# Fitting an antibody to holo-[acyl-carrier-protein] synthase

This site on bacterial holo-[acyl-carrier-protein] synthase mixes greasy strand surfaces with charged helices and loops. An antibody Fv must cover nonpolar side chains while compensating the polar groups it takes away from water. All structures and binding effects here are computed, and none is measured.

Target sequence: MSAGLGIDLVRIERIRRVLDDHPERFRSRVFTPTECRDAADRGAGEVASLAARFAAKEAALKALGTGRGSGIGWKDVEVQRTGSGAPILLLHGAAADRARMLGLSNWRVSLTHDRETAGAVVVANSTGGPA

Starting Fv: VH: QVQLVQSGAEVKKPGSSVKVSCKASGYTSANLLINWVRQAPGQGLEYLGIILISYGVANYNEKFKGRVTITADKSTSTAYMELSSLRSEDTAVYYCARTDLGPNLRDSLMDVWGQGTMVTVSS VL: DVVMTQSPLSLPVTLGQPASISCRSSQSLDFEFSPIKLYWFQQRPGQSPRRLIYQVSNRDSGVPDRFSGSGSGTDFTLKISRVEAEDVGVYYCMQAFTSQYTFGQGTKLEIK

This is the structural model for those sequences.
Amino acid sequence: MSAGLGIDLVRIERIRRVLDDHPERFRSRVFTPTECRDAADRGAGEVASLAARFAAKEAALKALGTGRGSGIGWKDVEVQRTGSGAPILLLHGAAADRARMLGLSNWRVSLTHDRETAGAVVVANSTGGPA
Amino acid sequence: QVQLVQSGAEVKKPGSSVKVSCKASGYTSANLLINWVRQAPGQGLEYLGIILISYGVANYNEKFKGRVTITADKSTSTAYMELSSLRSEDTAVYYCARTDLGPNLRDSLMDVWGQGTMVTVSS
Amino acid sequence: DVVMTQSPLSLPVTLGQPASISCRSSQSLDFEFSPIKLYWFQQRPGQSPRRLIYQVSNRDSGVPDRFSGSGSGTDFTLKISRVEAEDVGVYYCMQAFTSQYTFGQGTKLEIK
């Protein structure tokens, strides 16, 4: 399998129902405090923001080549924003270890959503960085 | 209204290679991906891999052990699938199918398909 | 690889009657909080496949409401409440739970 590319799509209403069913557990198990704050800062856009970040985490796990489940936690993949507001992807713990093992670096993420769907594309360089 | 148009049918000898193209026309985004799927005569669907057009980064079905190479030309929104060391069991219709993670799209995973390209491998 | 097994492989149906197609995965497609990545495609004779249902139960635009999808874990079902002549074709389930997408074998629906 080729590593370094992952995609995911999630319905925003699906995330809303998970939040309704598991308001503290979903947030605390899936998102970092920074991610929760960044999403809450979006006000009415909070659920879409969480959905996009969730899709990014799923996409990153796929880019690491079936690394989800045991060994890599949801918070080992973190989406933050630069000062300009652009999303960046940070890997921690077991996710970072797997990326090093696979020779993947220079992670990039693109987030998108409309009223119904959130999506993410995650790309990594397989040779240690772009030229 | 995206359309995927594939290159024409090909007849190939065992041991050679084939390269099929898939051009996306209509509205697309920087997050356009092209999947490749094949279907041997009378058989089901088999996934080959996917490419992100803008970055030219591909993911492959492990079963093909490096025989498949997927590439892209982002200036023409065209993906290519090359299958090498052809065998008679590679005779199939080869389809491309899009996924586009642009704004204002619902779940777009394999939501638009090309017309298919018949590849026949025989001596 | 996740193996997707469909039943039945051949499904003759009388016009106007319901049809039901089963799809079973070799491992659960459930993952904590994650939506289930199970899809249904229709291939009419001589045509390319067409997506019908995404993420278990969501119909694509233009798909009649007589089509419905359901399921979780390892067991999924596509139902057609009243079969019409244009429903003839082969139906495939597919998982995108892993990046190694796999399809079921297909179920050929025919009118008796």

Numbering is sequential along each chain. Antibody residues are marked heavy-chain or light-chain, and the rest belong to the target. Each step is compared with the parent sequence, the best design so far.

## The strand face and the helical arginines

Problem 1. What follows from heavy-chain L52M and N59S with light-chain E32L?

Solution. Predicted affinity decreases, and the parent sequence stays. Light-chain Glu32 forms salt bridges with Arg25 and Arg29, whereas leucine offers only a backbone hydrogen bond to Arg14. Heavy-chain Met52 keeps Val121 but loses Leu5, and heavy-chain Ser59 gives up the hydrogen bond to the Leu5 backbone. Any of these losses could contribute.

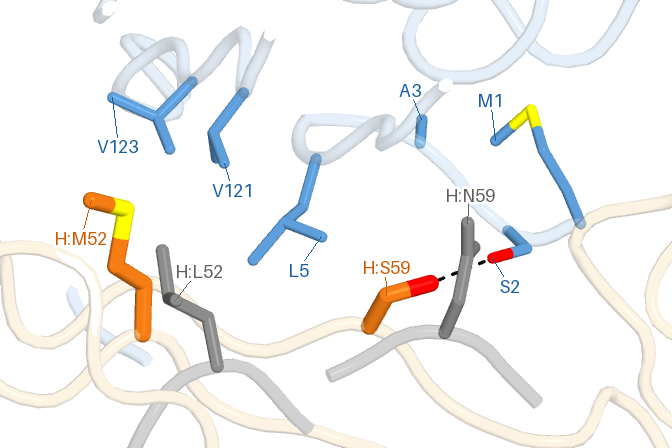
Heavy-chain L52M and N59S near Ser2, Leu5 and Val121, with old side chains gray, new ones orange and target residues blue. Dashes in these pictures mark polar contacts in a single prediction; some don't hold up in repeat predictions, and the text doesn't count them.

Problem 2. How does heavy-chain Y55F fare with light-chain E32R?

Solution. The pair ranks lower and is dropped. Light-chain Arg32 has no lasting contact, plausibly because Arg25 and Arg29 repel it where they attract glutamate. Without its hydroxyl, the heavy-chain ring at 55 stays against Val123 but leaves Arg108.

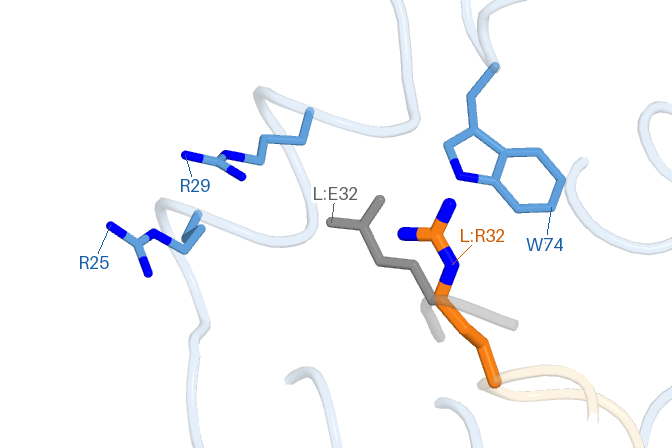
Light-chain E32R with Arg25, Arg29 and Trp74.

Problem 3. What do heavy-chain L33V and light-chain Y101L do?

Solution. The modelled interaction gets much weaker, so neither stays. Heavy-chain Leu33 rests on Leu5 and Ile7, while the shorter valine only grazes Ile7. The light-chain swap removes tyrosine's faint contact with Ile7. Poorer coverage of this nonpolar patch is a likely cause.

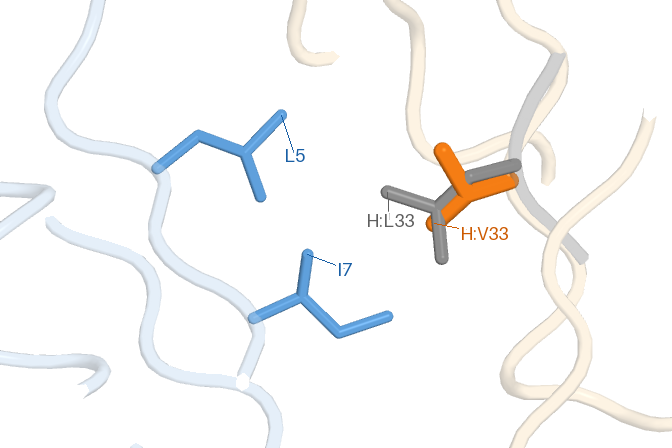
Heavy-chain L33V with Leu5 and Ile7.

Problem 4. Where do heavy-chain Y55E and D107N leave the design?

Solution. Predicted affinity increases, and both swaps enter the parent sequence. Heavy-chain Tyr55 lies against Arg108 and Val123, and glutamate trades that packing for a salt bridge with Arg108. Heavy-chain Asn107 meets Leu9 as aspartate does, but without a charge beside the hydrocarbon. Either change could help.

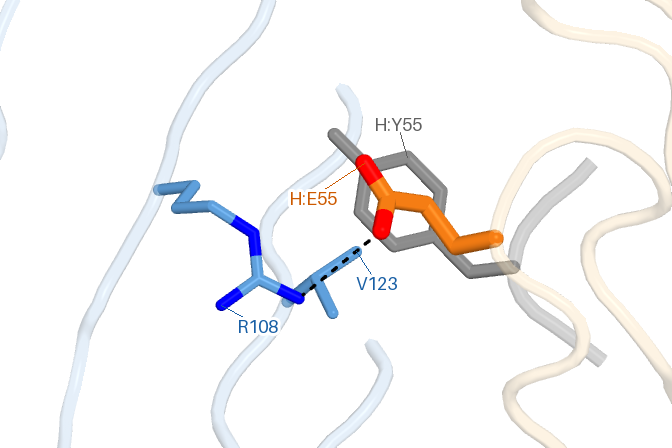
Heavy-chain Y55E with Arg108 and Val123.

## The heavy-chain loops and their surroundings

Problem 5. What is the effect of heavy-chain N104S, R106G and L109A?

Solution. The design ranks far lower and is discarded. Before and after, these positions only brush the target, around Asp114, Thr117 and Leu9. The contacts do not explain the drop, though smaller side chains might support the loop less well.

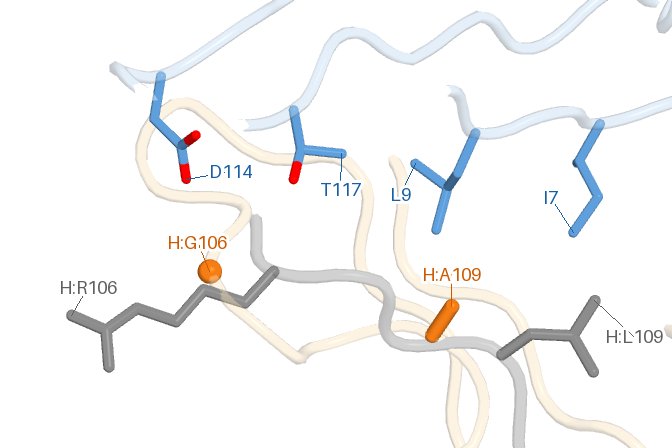
Heavy-chain R106G and L109A near Leu9, Asp114 and Thr117.

Problem 6. How does the site respond to heavy-chain V57Y, N59Y and S108F?

Solution. The swaps are predicted to weaken binding greatly, and none is kept. Heavy-chain Tyr57 adds Arg108 and Asn125 to valine's contacts, heavy-chain Tyr59 settles against Leu5, and heavy-chain position 108 still hardly reaches Leu9. However, heavy-chain Leu52 loses Leu5 and Val121, suggesting that the rings displace existing packing.

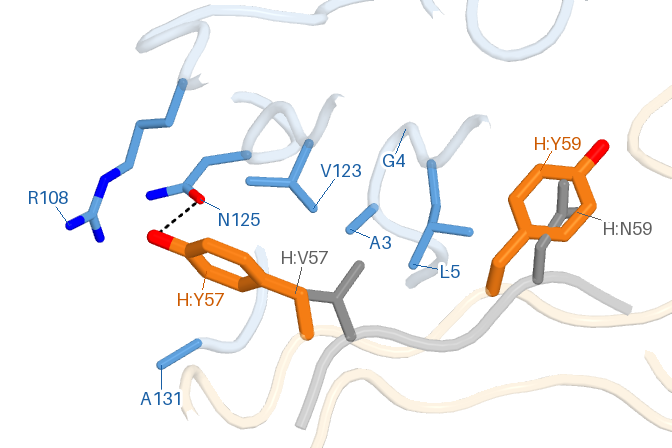
Heavy-chain V57Y and N59Y among Leu5, Arg108, Val123 and Asn125.

Problem 7. What comes of heavy-chain T28I and R106G with light-chain N58Y?

Solution. The modelled interaction gets stronger, and this becomes the parent sequence. Light-chain Tyr58 lies against Arg11, which asparagine only skims, and aromatic rings generally suit arginine's flat charged group. Heavy-chain Gly106 replaces a loosely engaged arginine and hydrogen-bonds to Asp114 through its backbone. Heavy-chain position 28 stays unengaged. No swap earns sole credit, but R106G is evidently acceptable in different company from step 5.

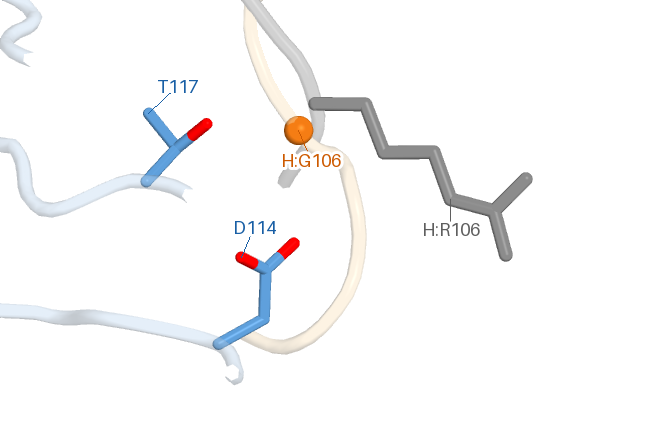
Heavy-chain R106G with Asp114 and Thr117.

Problem 8. What happens with heavy-chain N31R and N107R?

Solution. The result is inferior by the score and is set aside. Heavy-chain Arg31 preserves the hydrogen bond to Ser110 but shifts from Val121 to Thr112. Heavy-chain Arg107 loses Leu9, perhaps because a long cation fits poorly there.

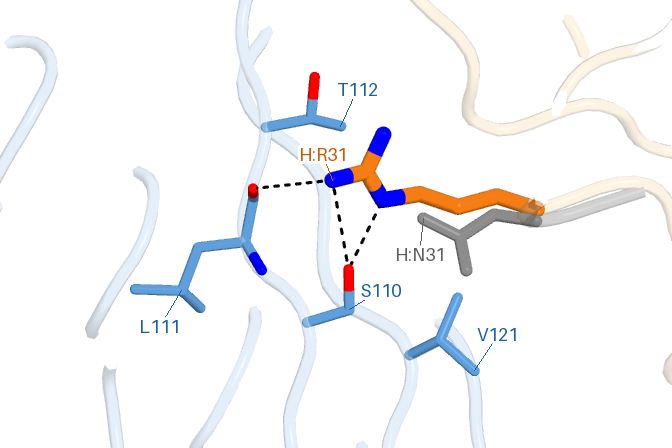
Heavy-chain N31R with Ser110, Thr112 and Val121.

## Around Arg14 and Thr112

Problem 9. How do heavy-chain N31I and A58M combine with light-chain P35H?

Solution. Predicted affinity is about the same, so the parent sequence stands. Light-chain His35 keeps proline's contacts with Val10 and Arg14, reaches Phe54 and Glu58, and hydrogen-bonds to Asp8 and the Leu9 backbone. Meanwhile, light-chain Lys37 loses its salt bridge to Asp8, and the heavy-chain swaps forfeit hydrogen bonds to Ser110 and Ala3. Gains and losses may cancel.

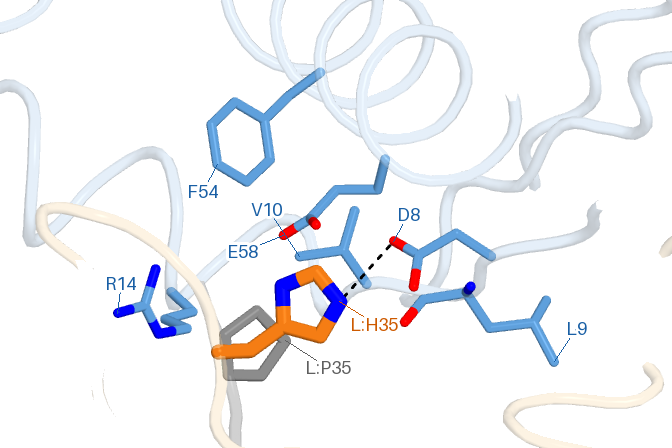
Light-chain P35H among Asp8, Val10, Arg14, Phe54 and Glu58.

Problem 10. What results from heavy-chain L52M and P103N?

Solution. The ranking hardly moves, and neither is adopted. Methionine again holds Val121 without Leu5, while heavy-chain Asn103 turns proline's glancing contact with Thr112 into hydrogen bonding. Those bonds may offset the lost packing or merely replace bonds to water.

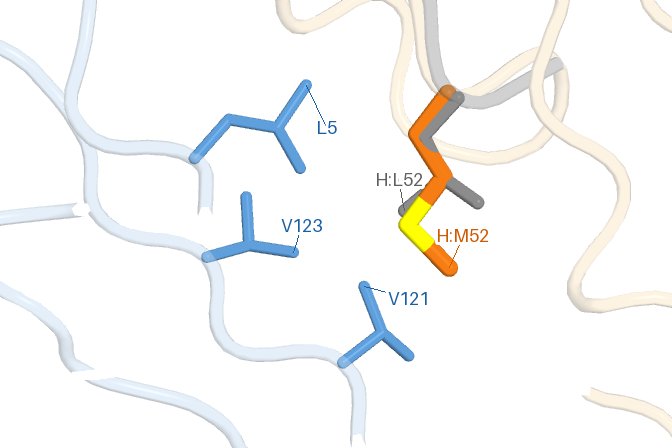
Heavy-chain L52M with Leu5, Val121 and Val123.

Problem 11. Where does heavy-chain N104D with light-chain Y58I and A96V rank?

Solution. It is roughly level with the parent sequence, which stays. Light-chain Ile58 still lies against Arg11, so a ring seems unnecessary. Light-chain Val96 keeps alanine's backbone hydrogen bond to Lys62, and heavy-chain position 104 remains marginal near Asp114.

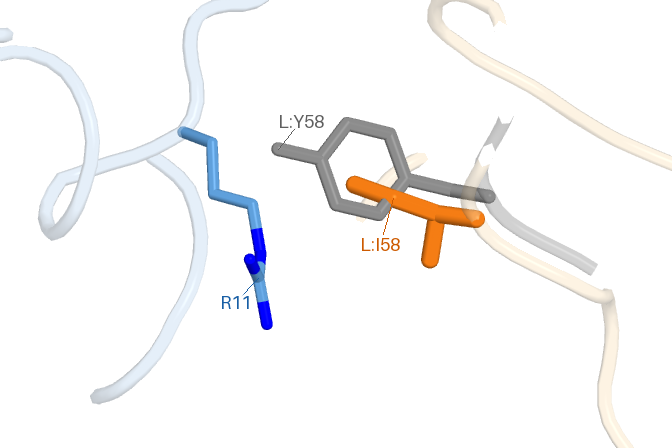
Light-chain Y58I beside Arg11.

Problem 12. What do heavy-chain L52W and G106H do alongside light-chain E32L?

Solution. Predicted affinity decreases sharply, and the swaps are dropped. Heavy-chain Trp52 spreads onto Ser110 and Val123, and heavy-chain His106 engages Thr112, His113 and their neighbors. Yet light-chain Leu32 abandons Arg25, Arg29 and Trp74. The lost salt bridges, possibly with crowding from the larger rings, appear to outweigh the added contact.

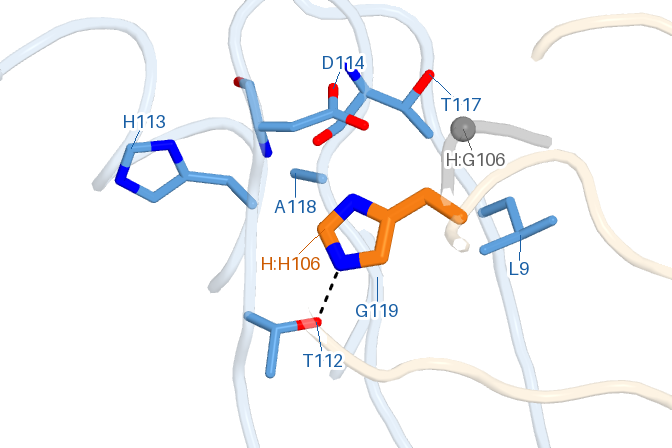
Heavy-chain G106H among Thr112, His113, Asp114 and Thr117.

## Heavy-chain CDR2 and the light-chain contacts

Problem 13. How do heavy-chain G56S and A58N fare with light-chain F97Q?

Solution. Modelled binding is essentially unchanged, and the parent sequence remains. Heavy-chain Asn58 loses alanine's backbone pairing with Ala3, which seems dispensable. Heavy-chain position 56 still has no stable partner, and light-chain position 97 only skirts Lys62 with either side chain.

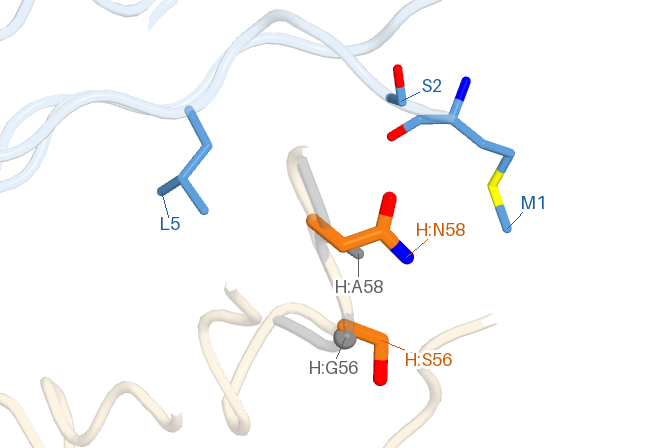
Heavy-chain A58N and G56S near Met1, Ser2 and Leu5.

Problem 14. What follows from heavy-chain L52Y and P103V with light-chain Y101F?

Solution. The design is far inferior by the score and is discarded. Heavy-chain Tyr52 adds Val123, but heavy-chain Asn31 loses Val121, as in step 12, so a ring may crowd this spot. Heavy-chain Val103 and light-chain Phe101 lose their predecessors' faint contacts, and the hydrogen bond from heavy-chain Gly106 to Asp114 disappears. Step 3 also replaces light-chain Tyr101, making its hydroxyl another suspect.

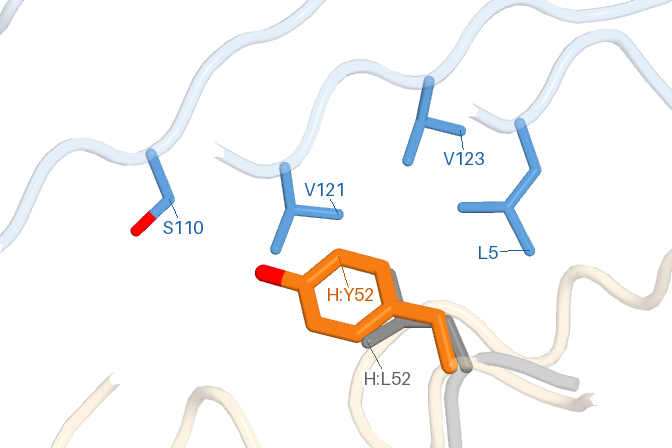
Heavy-chain L52Y with Leu5, Ser110, Val121 and Val123.

Problem 15. What is the effect of heavy-chain N104S with light-chain F31Y and S34A?

Solution. Predicted affinity holds about steady, and nothing is carried forward. Light-chain Tyr31 covers Arg68 and Trp74 as phenylalanine does. Light-chain Ala34 loses serine's hydrogen bond to Glu58 but retains Arg14 and Phe54. Heavy-chain Ser104 remains peripheral, and its apparent harmlessness points tentatively to heavy-chain L109A, or the combination, in step 5.

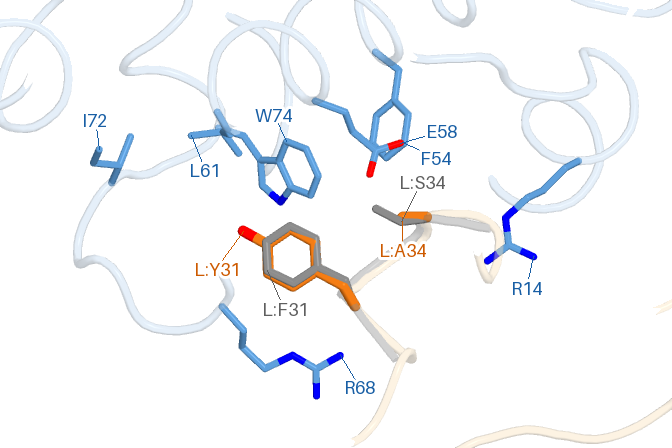
Light-chain S34A and F31Y among Arg14, Phe54, Glu58, Arg68 and Trp74.

Problem 16. What happens with heavy-chain L52K and light-chain Y54T?

Solution. The pair ranks about the same and is not kept. Like methionine, heavy-chain Lys52 touches Val121 and loses Leu5, suggesting that flexible chains fit more easily than rings. Light-chain Thr54 lacks tyrosine's hydrogen bond to Arg11. New contacts, including heavy-chain Ile50 against Leu5, may compensate.

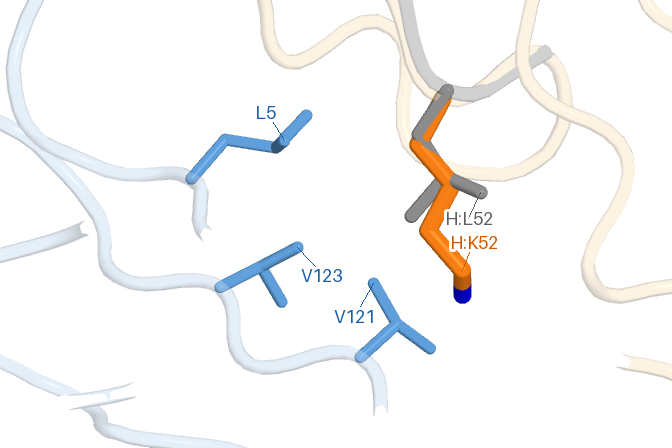
Heavy-chain L52K with Leu5, Val121 and Val123.

Problem 17. How does heavy-chain N107D fare with light-chain Y54I?

Solution. The modelled interaction changes little, and the parent sequence stays. The restored aspartate keeps Leu9 and adds a backbone hydrogen bond to Thr117, while light-chain Ile54 loses Arg11. This hints that heavy-chain Y55E matters more in step 4, without isolating it.

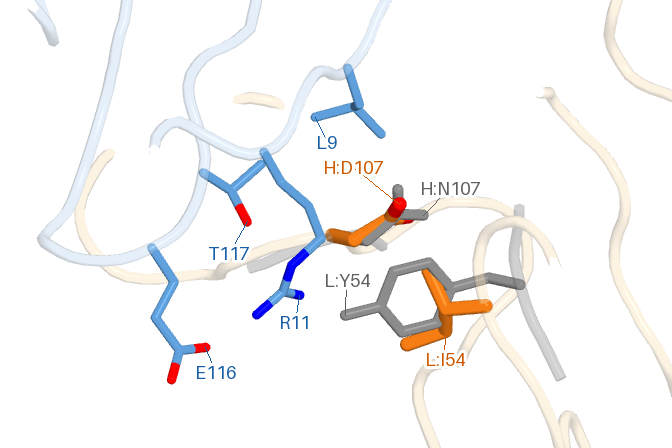
Heavy-chain N107D and light-chain Y54I near Leu9, Arg11 and Thr117.

## The whole interface

The best design comes from step 7 and ranks far higher than the start, with a confidently predicted interface. It carries heavy-chain T28I, Y55E, R106G and D107N, plus light-chain N58Y.

Final Fv: VH: QVQLVQSGAEVKKPGSSVKVSCKASGYISANLLINWVRQAPGQGLEYLGIILISEGVANYNEKFKGRVTITADKSTSTAYMELSSLRSEDTAVYYCARTDLGPNLGNSLMDVWGQGTMVTVSS VL: DVVMTQSPLSLPVTLGQPASISCRSSQSLDFEFSPIKLYWFQQRPGQSPRRLIYQVSYRDSGVPDRFSGSGSGTDFTLKISRVEAEDVGVYYCMQAFTSQYTFGQGTKLEIK

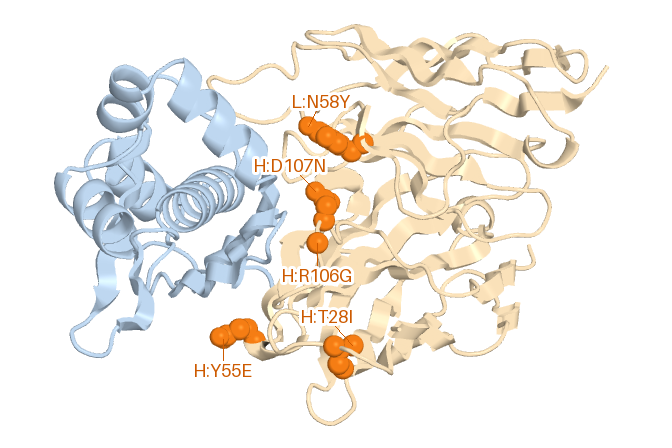
The final complex, with the target pale blue, the binder pale orange and side chains that differ from the start as orange spheres.

The predictions favor aliphatic cover for the strands: heavy-chain Leu33, Leu52, Val57 and Leu101 over Leu5, Ile7, Leu9, Val121 and Val123. On the helical side, the models retain light-chain Phe33 against Phe26 and Phe54 and a ring at light-chain 31 against Trp74. Heavy-chain Leu101 and light-chain Phe33 are never varied, so their role rests on contacts alone.

Around that packing, the predictions favor acids facing arginines, with light-chain Glu32 at Arg25 and Arg29 and heavy-chain Glu55 at Arg108. They also support tyrosine or isoleucine at light-chain 58 against Arg11, glycine at heavy-chain 106 beside Asp114, and asparagine or aspartate at heavy-chain 107.

The warnings all come from combined swaps. Lower rankings accompany replacing light-chain Glu32 or Tyr101, shortening heavy-chain Leu33 or Leu109, placing arginines at heavy-chain 31 and 107, and adding rings at heavy-chain 52, 57 or 59. Extra contact alone does not reliably raise predicted affinity.